The target is a Pseudomonas protein of the LprI family of lysozyme inhibitors. The site is a mostly helical surface, where methionines and leucines lie among charged residues next to a short loop.

Target sequence: MDKASSTVAMSSCIQAETQLQDQRLNKVYKQLITKLESGPQKSLRDVQRQWIAYRDANCKFHVQASGGTMAQLEGGMCVLDMTRERAAELERVLSPGQ

Starting nanobody (VHH): EVQLVESGGGLVQPGGSLRLSCAASGGKLSKYIMGWFRQAPGKEREFVAAIKPGRGYTAYADSVKGRFTISADNSKNTAYLQMNSLKPEDTAVYYCAKLGYDGDFDWGQGTLVTVSS

Both chains are numbered sequentially, without an antibody numbering scheme. All structures and binding changes here are computed predictions, not measurements.

## Variant 1

What does G100L/Y101S do in the binder's CDR3?

The modelled interface improves, and this becomes the parent sequence. L100 only grazes target M70, as glycine did, while S101 gives up the tyrosine's contacts with target G68 and T69. Binder G103 gains a backbone hydrogen bond to target T7, and binder D104 loses its salt bridge to target K3. The loop may settle better, though the contacts offer no clear explanation.

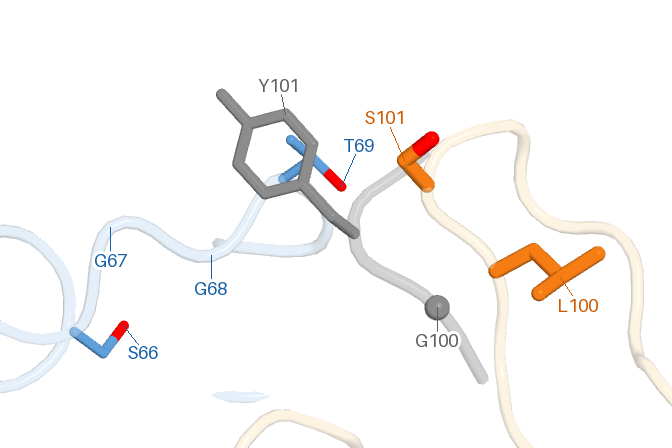
G100L and Y101S near target G68 and T69, with old side chains gray, new ones orange and target residues blue. These views use one predicted model apiece and draw its polar contacts as dashes; the text counts only contacts that most of the models share.

## Variant 2

How does I51T/R55V/D102L fare, spanning CDR2 and CDR3?

It comes out far behind in the prediction, with no reliable placement on the target. In the parent, binder R55 hydrogen-bonds to target H62, which a valine side chain cannot do. Binder I51 and D102 make only faint contact, but their mutations could also contribute.

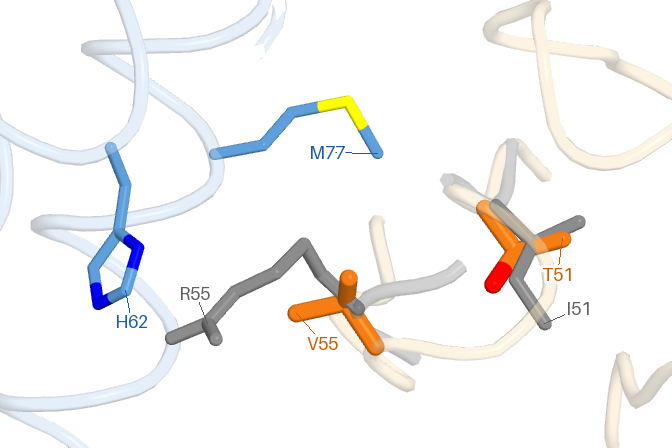
R55V and I51T overlaid on the parent's pose, beside target H62 and M77.

## Variant 3

What follows from Y57R in CDR2 with G103Q in CDR3?

Predicted affinity is lower. R57 keeps the tyrosine's packing against target M77, C78 and D81 and adds a salt bridge to D81. The backbone hydrogen bond to target T7 passes from binder position 103 to D102. Binder K52 and R55 stop packing against target E74 and H62 respectively, losses that may outweigh the new charge pair.

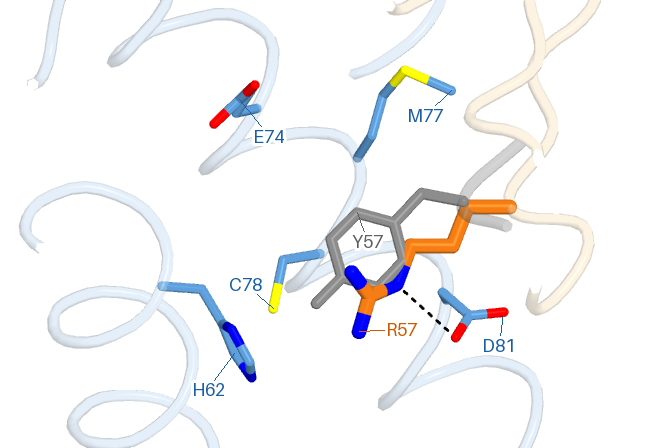
Y57R beside target M77, C78 and D81.

## Variant 4

What happens when R55F/D104P replaces a charge in both CDR2 and CDR3?

The modelled interface deteriorates. F55 still rests against target H62 but cannot hydrogen-bond to it, a role binder Y57 picks up. P104 largely leaves target K3, and binder G103 loses its bond to target T7, perhaps because proline constrains the neighbouring backbone.

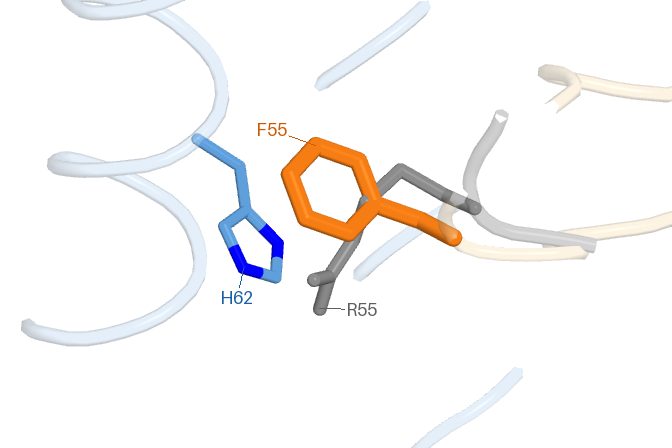
R55F beside target H62.

## Variant 5

How does K28T in CDR1 work alongside G103Q/F105L in CDR3?

The calculation favors the combination, which becomes the parent sequence. L105 trades the phenylalanine's packing against target S6, T7 and M10 for a backbone hydrogen bond to target K3. Q103 loses the glycine's bond to target T7, and position 28 has no lasting contact either way. Binder I33 and L99 swap methionines, I33 taking target M70 and L99 taking M10. This repacking may help, but no single mutation can be credited.

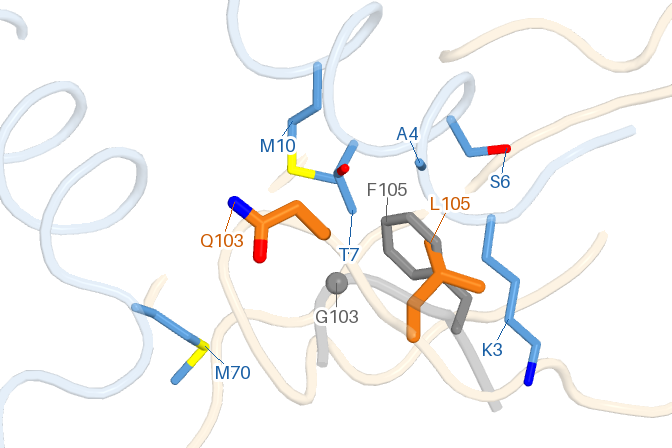
F105L and G103Q near target K3, S6, T7 and M10.

## Variant 6

What is the effect of K31L/D102Y, in CDR1 and CDR3?

Predicted affinity is much lower. The parent's D102 lies against target M70 and Q72 and hydrogen-bonds to the backbone of Q72 and L73. Y102 loses all this, holding only target T7. A small carboxylate suits backbone amides, and a bulky ring probably cannot take its place. L31 loses just a faint touch on target M70.

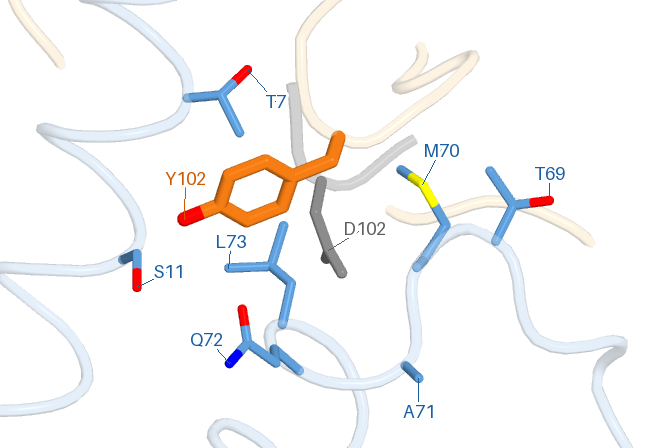
D102Y among target T7, M70, Q72 and L73.

## Variant 7

How does CDR3 respond to the aromatic pair D104W/L105Y?

The calculation strongly disfavors it. Target K3 loses both its salt bridge to binder D104 and its backbone hydrogen bond with L105, and neither ring finds substantial contact in return. Farther off, binder T58 loses its backbone bond to target R84.

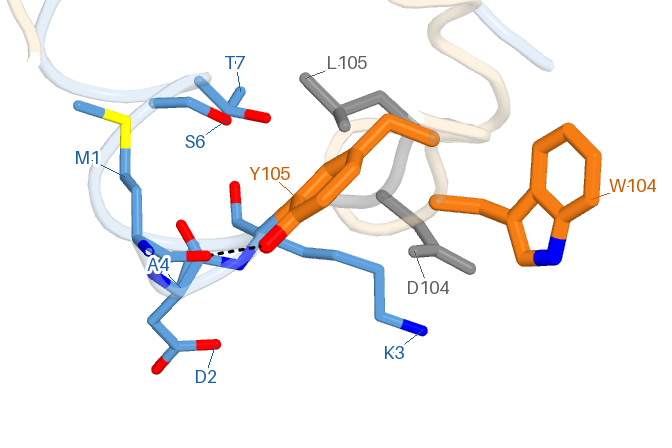
L105Y and D104W near target K3 and S6.

## Variant 8

What about the glycines of R55G/Q103G?

The variant falls far behind in the prediction, and its pose is uncertain. G55 has no side chain to offer target H62. Since Q103 only brushes the target and earlier parents carried glycine there, the missing arginine is the likelier cause.

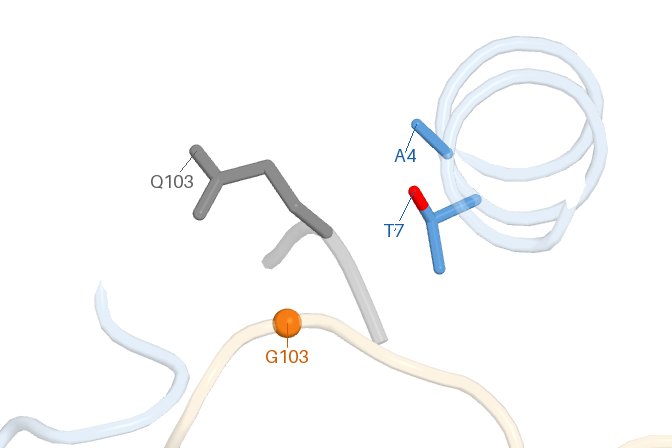
Q103G overlaid on the parent's pose, near target A4 and T7.

## Variant 9

Where does K52Y/R55G/L105F leave the design?

Predicted affinity drops sharply, with no dependable pose to inspect. The mutations replace the parent's partners for target E74, H62 and K3 respectively. Earlier parents tolerated F105, so suspicion falls on removing the two basic CDR2 residues near an acidic patch.

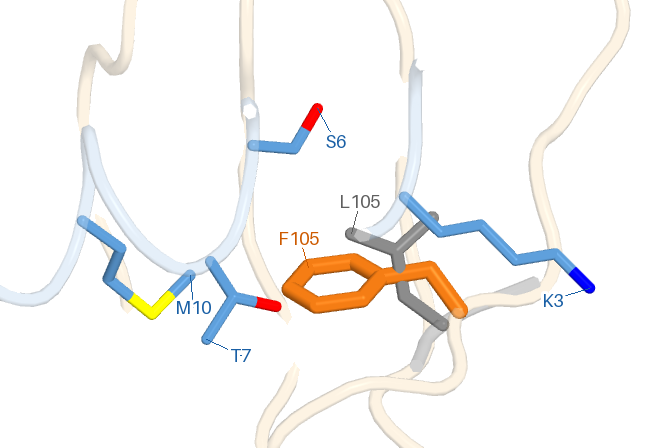
L105F near target K3, S6, T7 and M10.

## Variant 10

What comes of enlarging two CDR2 side chains with I51F/A59I?

Predicted affinity is essentially unchanged, and the parent stays. Where alanine hardly reached the target, I59 meets target C13, I14, E17 and L80, while position 51 remains marginal. Binder F37 and A50 lose their packing against target M10 and M77 respectively, which may cancel the gain.

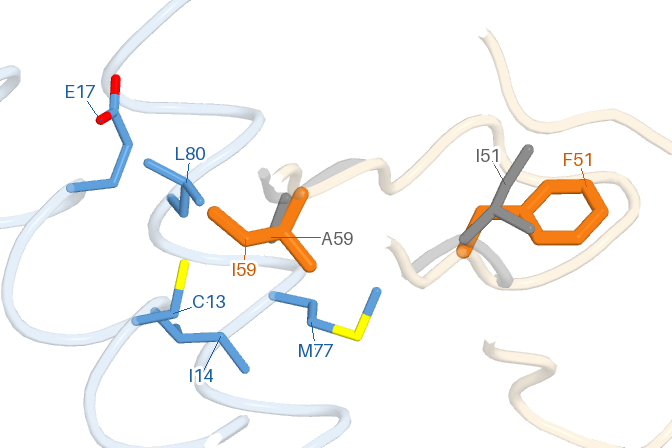
A59I and I51F near target C13, I14, E17, M77 and L80.

## Variant 11

How does L100N/D102G/L105T play out in CDR3?

The modelled interface deteriorates severely. G102 loses all the aspartate's contacts, including the hydrogen bonds to the target backbone, which again suggests that D102 is an anchor. T105 bonds to target S6 instead of K3, and position 100 stays peripheral.

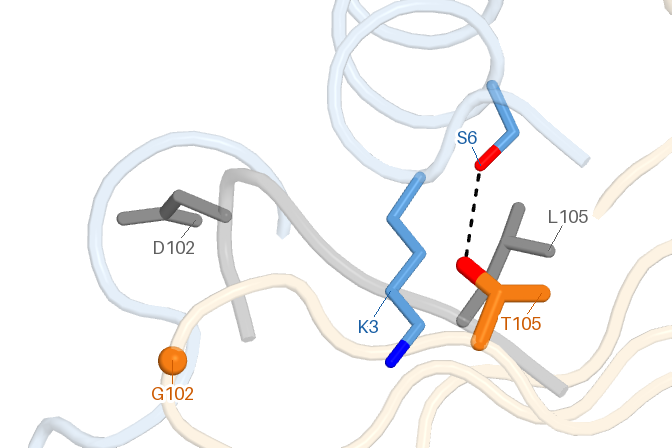
D102G and L105T near target K3 and S6, with the parent overlaid on the variant's pose.

## Variant 12

What does Y32R in CDR1 bring when combined with L99F/D104L?

This set is heavily disfavored by the calculation. F99 keeps the leucine's contacts with target M10 and L73 and adds T7, but L104 cannot form the salt bridge to target K3. R32 loses a light touch on target M70, and binder F37 leaves target M10. The lost charge pair and crowding by the ring are both plausible causes.

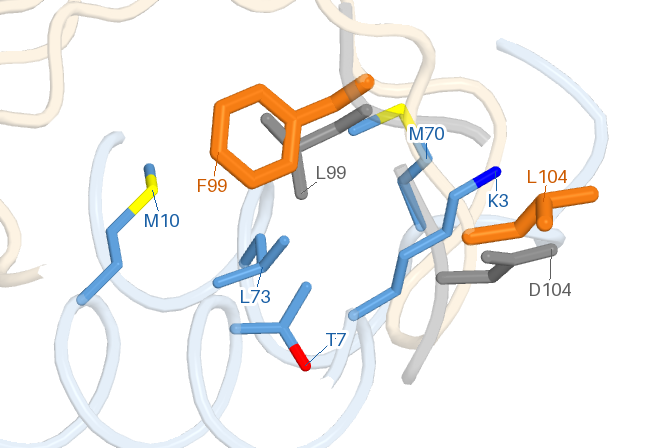
L99F and D104L near target K3, T7, M10 and L73.

## Variant 13

What results from L29I/I33F in CDR1 together with R55G?

Predicted affinity is far lower. F33 retains target L73, E74 and M77 but loses the isoleucine's contact with M70, and position 29 stays off the interface. G55 abandons target H62, adding to the indirect evidence that the arginine matters.

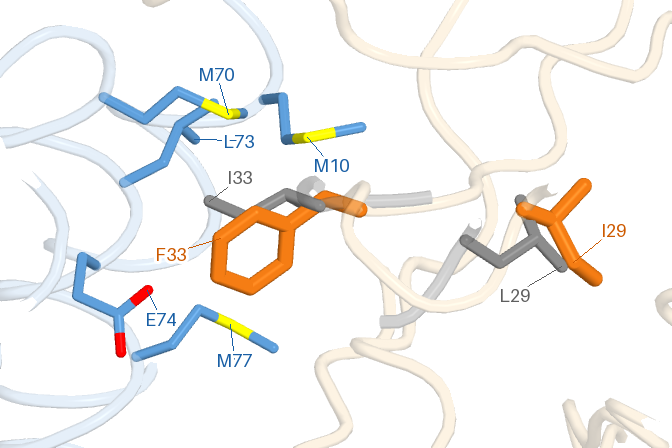
I33F and L29I, with target M70, L73, E74 and M77.

## Variant 14

How do P53V in CDR2 and L99I in CDR3 compare with the parent?

They come out ahead in the prediction and are carried forward. I99 keeps target M10 and exchanges L73 for M70. Binder K52 gains a salt bridge to target E74, and binder D102 a bond between its backbone and that of target T69. Like the proline, V53 makes no stable contact, so any contribution is probably through loop shape.

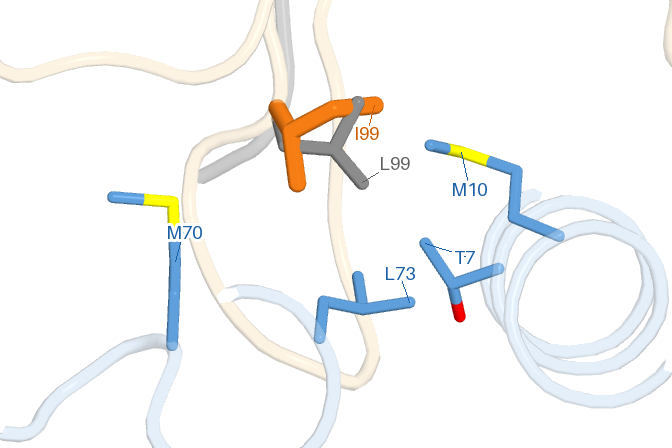
L99I among target M10, M70 and L73.

## Variant 15

What does I33V/L105N change, across CDR1 and CDR3?

The modelled interface deteriorates greatly. The shorter V33 reaches target M70 and M77 but no longer L73 or E74, and N105 loses the leucine's packing and backbone bond with target K3. Either loss could be responsible.

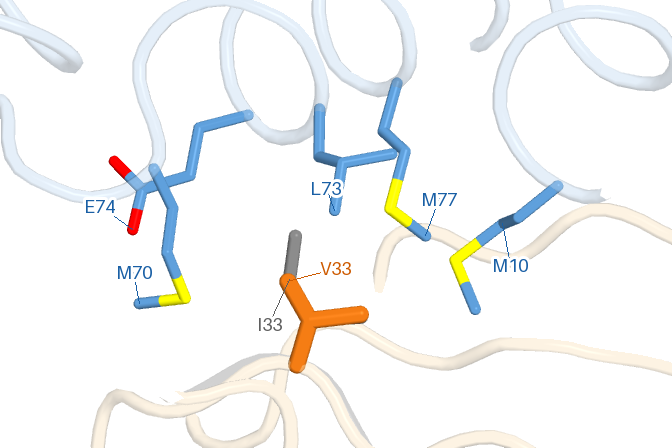
I33V facing target M70, L73, E74 and M77.

## Variant 16

How does Y57M/T58S in CDR2 do with L105Q?

It comes out behind in the prediction. M57 still lies against target M77, C78 and D81, and S58 preserves the backbone bond to target R84. Q105 stays against target K3 but bonds to T7 instead. Binder R55 loses its hydrogen bond to target H62, possibly because the tyrosine helped position it.

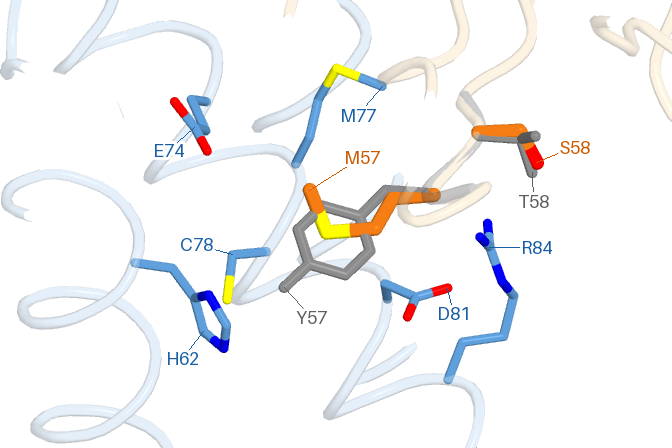
Y57M and T58S near target H62, M77, D81 and R84.

## Variant 17

What happens with the two tyrosines of I33Y/D104Y?

The calculation disfavors them by a wide margin. Y33 keeps the isoleucine's partners and adds a hydrogen bond to target E74, though binder K52 stops packing there. Y104 contacts and hydrogen-bonds to target K3 in place of the salt bridge. Neutral contacts may be a poor substitute for that charge pair, or the rings may fit badly.

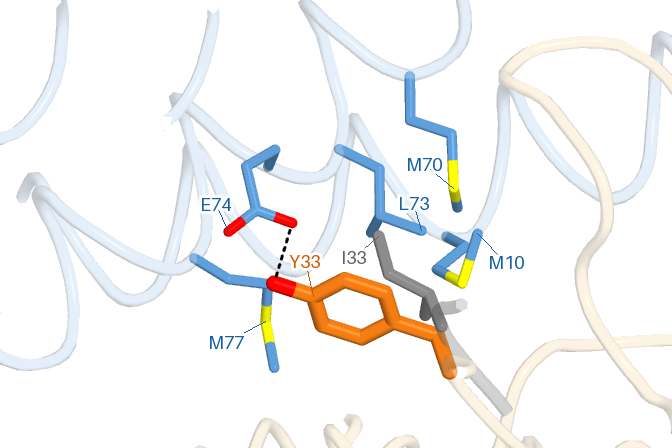
I33Y facing target M70, L73, E74 and M77.

## What does this target want from a binder?

The best design is variant 14, which carries K28T/P53V/L99I/G100L/Y101S/G103Q/F105L. Its interface is confidently modelled, and its predicted affinity is far above that of the start.

Final sequence: EVQLVESGGGLVQPGGSLRLSCAASGGTLSKYIMGWFRQAPGKEREFVAAIKVGRGYTAYADSVKGRFTISADNSKNTAYLQMNSLKPEDTAVYYCAKILSDQDLDWGQGTLVTVSS

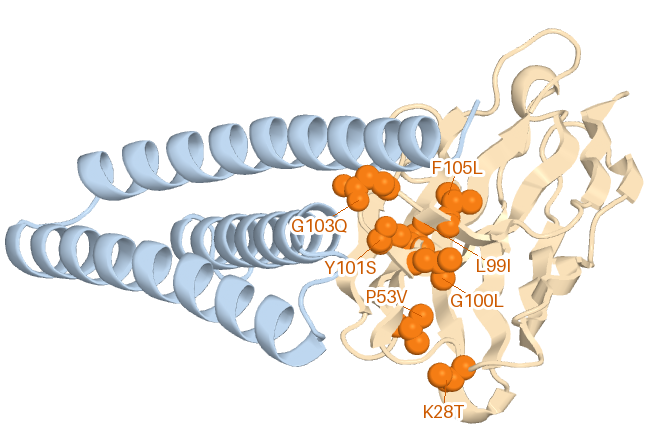
The final complex, with the target pale blue, the binder pale orange and side chains that differ from the start as orange spheres.

The predictions favor a hydrophobic centre over target M10, M70, L73 and M77, built from binder I33 and I99, framework F37 and F47, and the ring of Y57. Around it they favor matched polar partners: binder D102 for the backbone of target A71 to L73, and binder R55 for target H62. Binder D104, K52 and K65 form salt bridges with target K3, E74 and E17 respectively, while binder L105 and T58 add backbone hydrogen bonds to target K3 and R84.

They argue against replacing binder R55, D102 or D104, resizing I33, exchanging Y57, or putting polar residues at 105. Every variant combines mutations, so these preferences are inferred from recurring patterns. Extra bulk or an added hydrogen bond is no assurance of a better modelled interface when existing contacts are lost along the way.